# A nanobody against a Prevotellaceae pyrophosphokinase

How can a binder grip a surface where acidic side chains, loop backbone and hydrophobic groups lie close together? It must cover the nonpolar parts while giving hydrogen-bond partners to the polar groups it takes out of water. This is the problem posed by a site on 2-amino-4-hydroxy-6-hydroxymethyldihydropteridine pyrophosphokinase from Prevotellaceae.

Target sequence: MAENKKLILSLGSNYNHEKNITEAISLLKKMFGKDDIVFSRQLWTNPIDIKSDKFLNCILFTHTSCGLDEVEKNMKELERICGRTKEEKKENIIKIDIDILQYGDLKLHDKDWARGYVKELMKECPF

Starting nanobody (VHH): EVQLVESGGGVVQPGGSLRLSCAASGFTFSSYVMMWYRQAAGIERELIASIFRSGSTYYVDSVKGRFTISRDNSENTMYLQMNSLRAEDTGLYYCAKRENIFDEGGINTDSIWYWGQGTLVTVSS

All structures and outcomes here are computed predictions, not measurements. Numbering runs sequentially along each chain rather than by an antibody scheme, and residues belong to the binder unless marked as the target's.

At the start, CDR2 meets the target's K34–V38 stretch and its last two residues, P126 and F127. CDR3 lies along target F39–Q42 and reaches target E18 and E124, both in helices. Each design is made from, and compared with, the best so far, called the template.

## 1. D103S

What happens when D103S removes a negative charge from CDR3?

Result: The calculation shows little preference, and the template stays. D103 only grazes target K29, and serine has no lasting contact, although I101 now rests against target F39. The aspartate appears to contribute little.

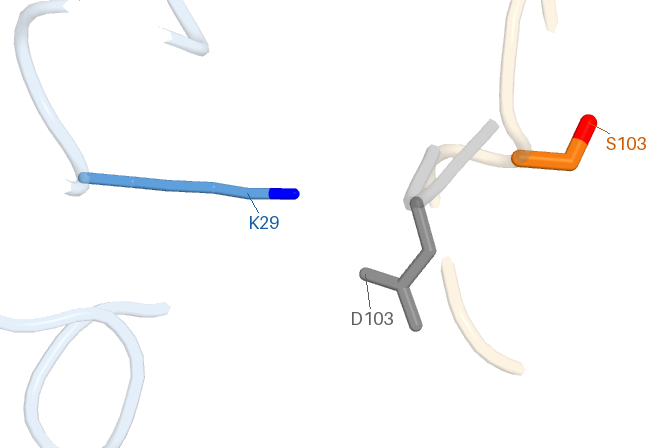
D103S is shown with the old side chain in gray, the new one in orange and target K29 in blue. Throughout, dashed lines are the polar contacts of just the one model drawn; only those that persist from model to model count as bonds in the text.

## 2. F52M

How does F52M, which trades a CDR2 ring for a flexible nonpolar chain, compare?

Result: It is about level with the template and is not kept. F52 nestles among target D36, V38, H63, P126 and F127, a patch that methionine only brushes. V33 loses target V38, and R53 exchanges its salt bridge with target D35 for a hydrogen bond to the target I37 backbone. The contacts do not explain why these losses cost so little.

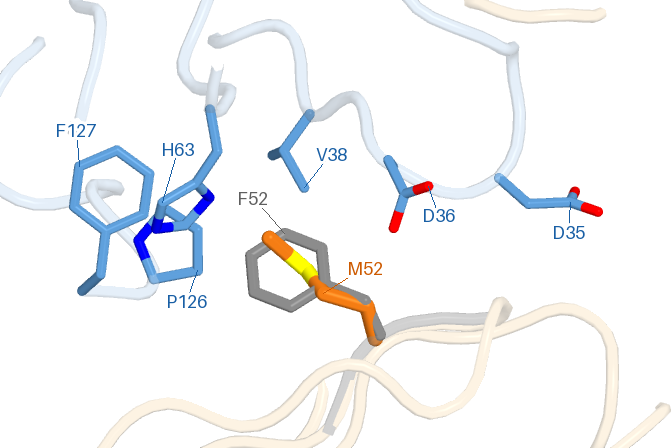
F52M is shown with target D35, D36, V38, H63, P126 and F127.

## 3. S54H

What follows when S54H puts an imidazole ring in CDR2?

Result: The mutation is disfavored by the calculation. S54 lies against target D35, bonds with it backbone to backbone, and hydrogen-bonds to target D36. The histidine design cannot be placed reliably, so crowding at this close approach is only an inference.

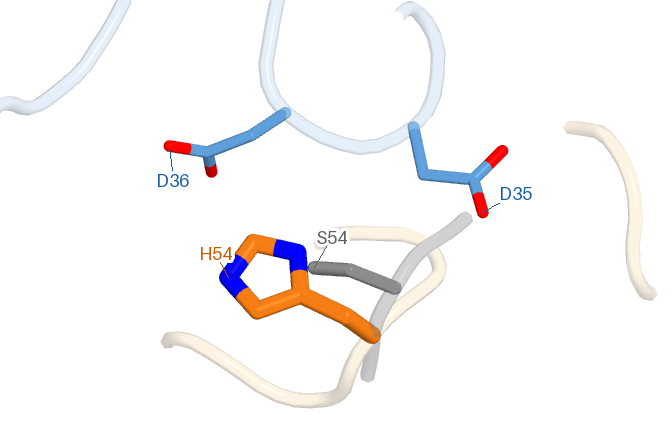
S54H appears beside target D35 and D36.

## 4. S54H+S56K

How does S54H+S56K, replacing two CDR2 serines, fare?

Result: The calculation strongly disfavors the pair. Both serines hydrogen-bond to target D36 in the template, while the new binding geometry is uncertain. The drop is larger than with S54H alone, suggesting that lysine's positive charge does not make up for the lost hydroxyl, at least beside H54.

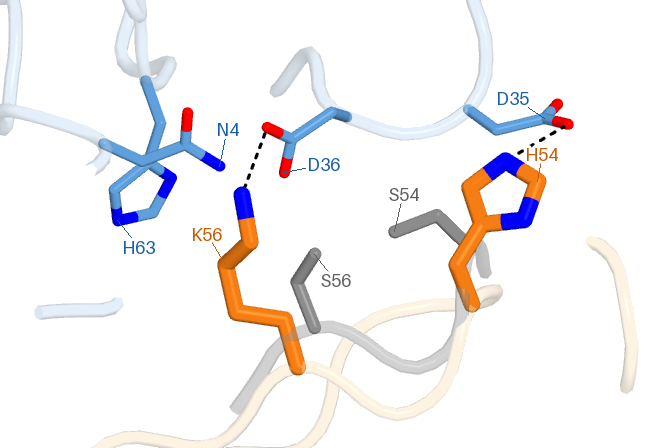
S54H+S56K is shown with target N4, D35, D36 and H63.

## 5. R98A+T109Q

What does R98A+T109Q do by shortening one CDR3 side chain and lengthening another?

Result: This design is strongly disfavored. In the template, R98 hydrogen-bonds to the target F39 backbone and forms a salt bridge with target E124, while the T109 backbone bonds to target R41. No dependable pose emerges for the pair, and neither mutation can be blamed alone.

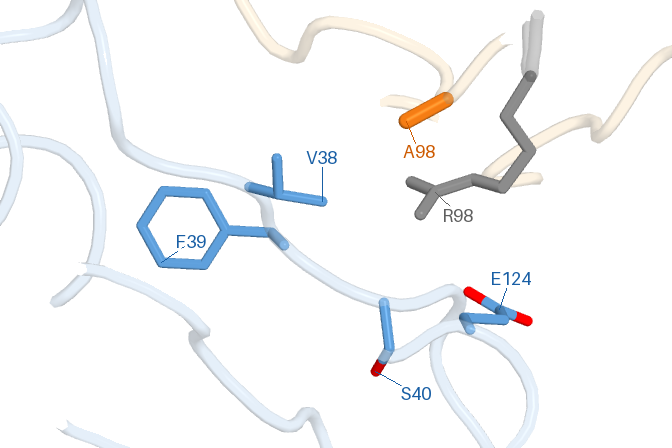
R98A is shown with target V38, F39, S40 and E124.

## 6. W113H

What is the effect of W113H, a smaller and more polar ring in CDR3?

Result: It is strongly disfavored by the calculation. W113 lies against target E124, and the model cannot settle on a placement for the histidine design. The broad indole may provide packing or loop support that imidazole cannot.

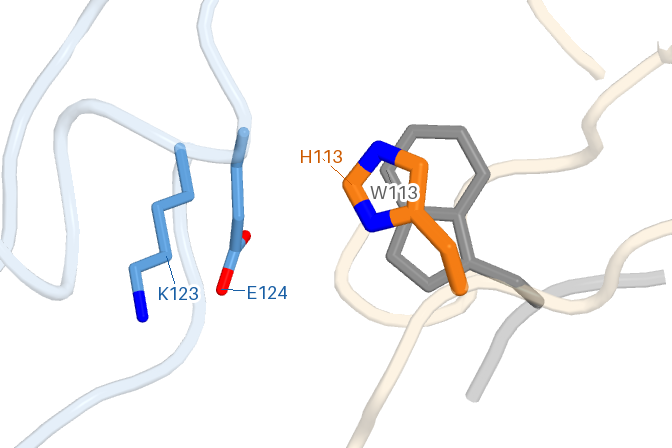
W113H appears with target K123 and E124.

## 7. R98V

How does CDR3 respond to R98V, which introduces a short, branched side chain?

Result: The design is neither favored nor disfavored, and R98 stays. Valine loses the links to target F39 and E124. N108 gains contacts with target S40 and R41, while one N108 bond to target Q42 and the T109 bond to target R41 disappear. The salt bridge thus seems dispensable here, so its loss alone is unlikely to explain design 5.

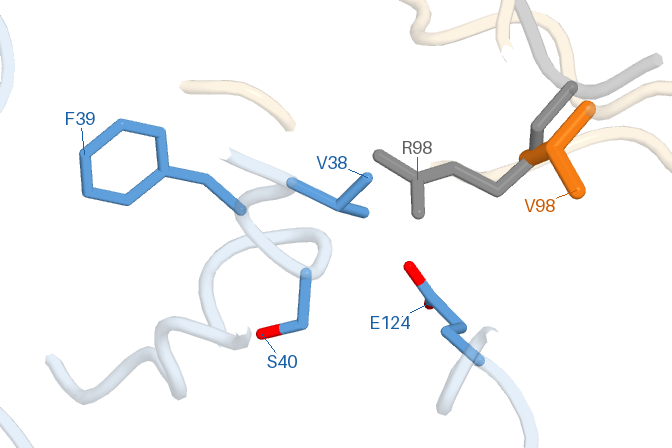
R98V is shown with target V38, F39, S40 and E124.

## 8. F52K

What happens when F52K adds a positive charge to CDR2?

Result: The calculation strongly disfavors it and yields no trustworthy pose. The ring it replaces covers target V38, P126 and F127. Since methionine is tolerated, the position probably needs nonpolar character more than aromaticity, even with acidic target D36 nearby.

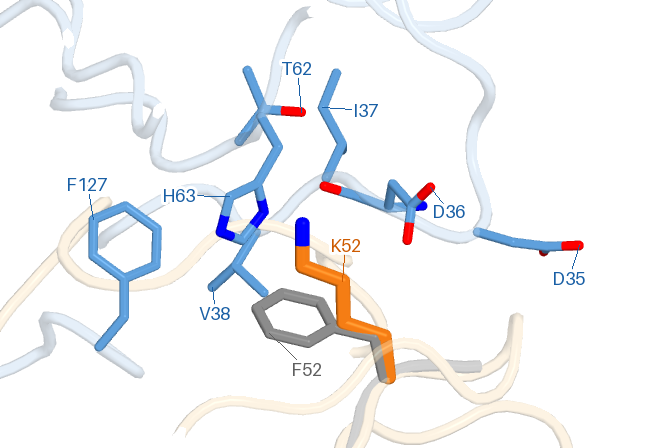
F52K is overlaid on the template's pose, with target residues including D36, V38, H63 and F127.

## 9. N100Q

What comes of N100Q, which lengthens a CDR3 amide by one methylene?

Result: Strongly favored by the calculation, this design becomes the template. N100 has no stable partner on the target, whereas Q100 hydrogen-bonds to the target F39 backbone, plausibly because of its extra reach. N108 also gains packing against target R41 and Q42. The design improves despite losing V33's contact with target V38, one N108 bond to target Q42 and the T109 bond to target R41.

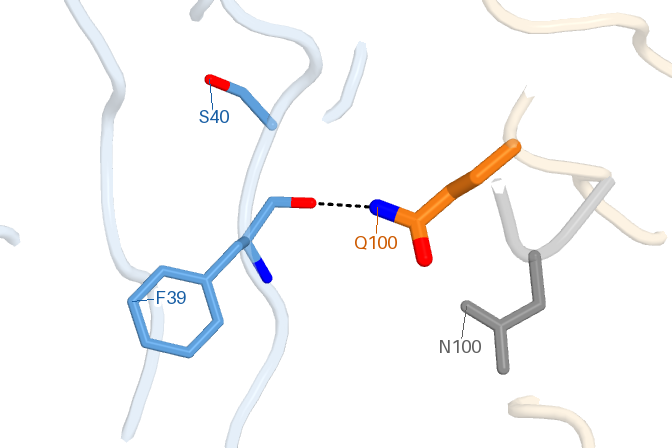
N100Q is shown with target F39 and S40, the earlier binder overlaid on the new pose.

## 10. F102W+D110E

How does F102W+D110E, enlarging an aromatic and an acidic residue in CDR3, compare?

Result: The pair is favored, and both mutations join the template. F102, which contacts the target in the starting design, has no steady contact once Q100 is present; W102 settles against target F39. Residue 110 only skims target R41 in either form. V33 regains target V38, and N108 recovers its bond to target Q42. Tryptophan makes the more visible change, but neither mutation is tested alone.

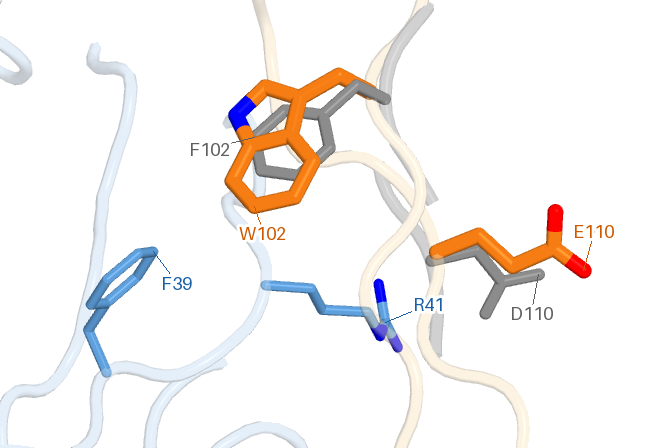
F102W+D110E appears with target F39 and R41.

## 11. R53K+R98M

What follows when R53K+R98M replaces an arginine in each of CDR2 and CDR3?

Result: The calculation strongly disfavors the combination. K53 still touches target D35 but loses the salt bridge to it and the hydrogen bonds to the target K34 and D35 backbones. M98 keeps only packing against target E124. Lost polar contacts are a likely cause. The tolerance of R98V casts suspicion on R53K, but that design has a different side chain and template.

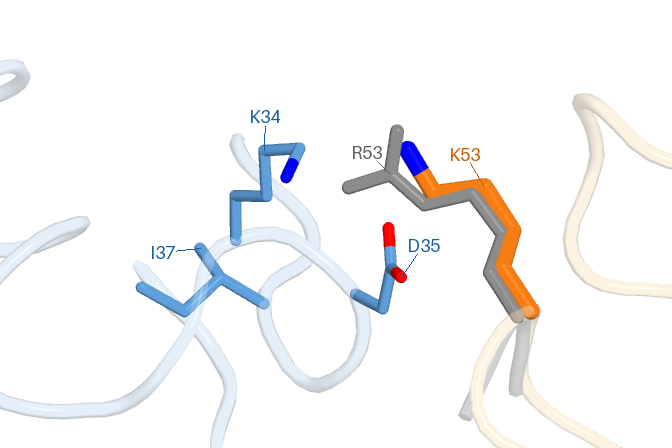
R53K is shown with target K34, D35 and I37.

## 12. Y58N

What does Y58N do by swapping a CDR2 ring for a small amide?

Result: It is favored by the calculation and carried forward. Y58 leans on target K6 and F127. Asparagine gives up the first contact, keeps the second and hydrogen-bonds to target H63, while S54 gains packing against target D36. A well-placed polar group seems to suit this spot better than bulk.

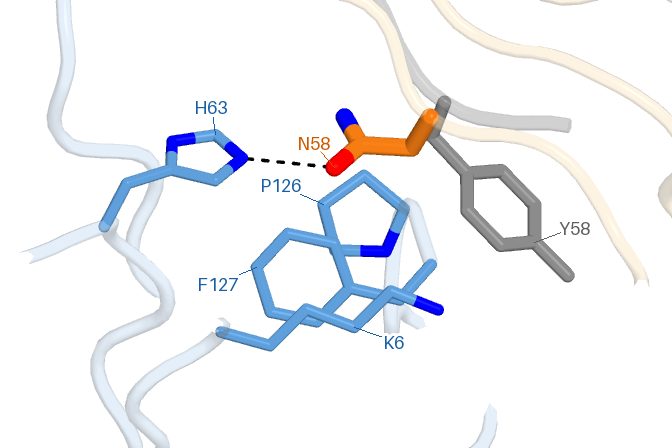
Y58N appears with target K6, H63, P126 and F127.

## 13. R98K

How does R98K, exchanging one basic CDR3 residue for another, fare?

Result: The prediction is essentially unchanged, and the template keeps arginine. Lysine preserves the bond to the target F39 backbone and the salt bridge with target E124, though not the packing there. This fits the earlier sign that arginine is not essential at this position.

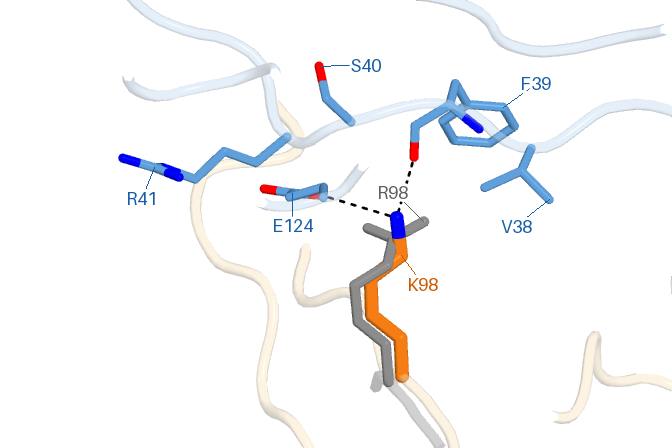
R98K is shown with target V38, F39, S40, R41 and E124.

## 14. I107L

What happens when I107L shifts a side-chain branch in CDR3?

Result: The calculation favors neither isomer, so I107 remains. Isoleucine touches target E18, Q42, W44 and L56, whereas leucine retains only target E18 and W44. N108 also loses its packing against target Q42. This patch apparently allows some variation in hydrophobic shape.

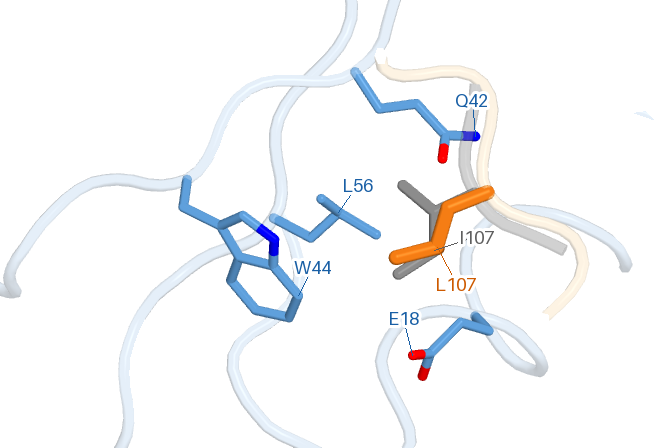
I107L appears with target E18, Q42, W44 and L56.

## 15. S50F+W102M

What is the effect of S50F+W102M, adding an aromatic residue to CDR2 and removing one from CDR3?

Result: The pair is strongly disfavored and is not kept. It removes the hydroxyl that bonds to the target P126 backbone and the indole that covers target F39. Crowding at 50, poorer packing at 102 or both could be responsible; the pose is too uncertain to say.

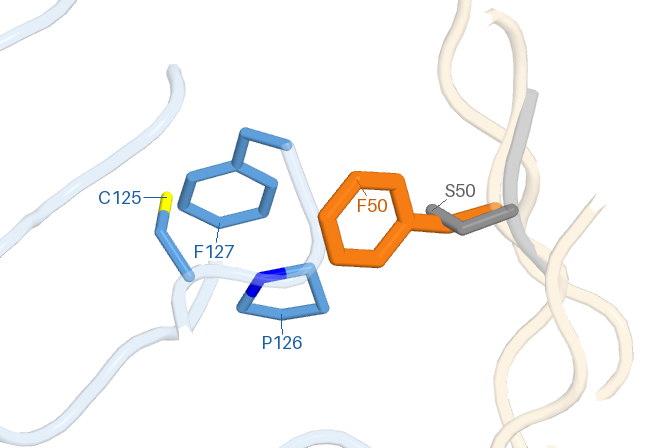
S50F is overlaid on the template's pose, with target C125, P126 and F127.

## The final design

The best design is design 12, carrying Y58N+N100Q+F102W+D110E. The calculation strongly favors it over the start and predicts its interface with confidence.

Final sequence: EVQLVESGGGVVQPGGSLRLSCAASGFTFSSYVMMWYRQAAGIERELIASIFRSGSTNYVDSVKGRFTISRDNSENTMYLQMNSLRAEDTGLYYCAKREQIWDEGGINTESIWYWGQGTLVTVSS

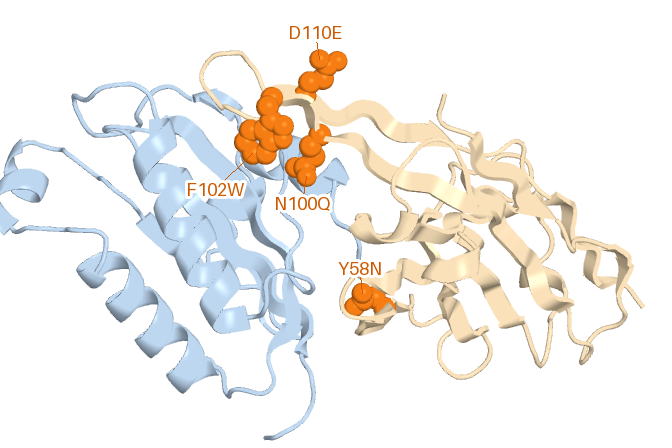
The final complex shows the target in pale blue and the binder in pale orange, with side chains that differ from the start as orange spheres.

## What this target wants from a binder

In CDR2, the predictions favor a nonpolar residue at 52, against target V38, P126 and F127, surrounded by compact hydrogen-bonding groups. S50 meets the target P126 backbone, S54 and S56 meet target D36, and N58 meets target H63. R53 supplies a charged partner for target D35.

In CDR3, they favor glutamine at 100 reaching the target F39 backbone, the clearest gain from a single mutation, and W102 together with E110. Isoleucine or leucine at 107 covers target W44, the N108 backbone pairs with target Q42, and W113 rests on target E124. Position 98 accepts lysine or valine as single mutations.

The predictions argue against lysine at 52 and histidine at 54 or 113. They also disfavor S54H+S56K, R98A+T109Q, R53K+R98M and S50F+W102M, verdicts that apply to each pair as a whole.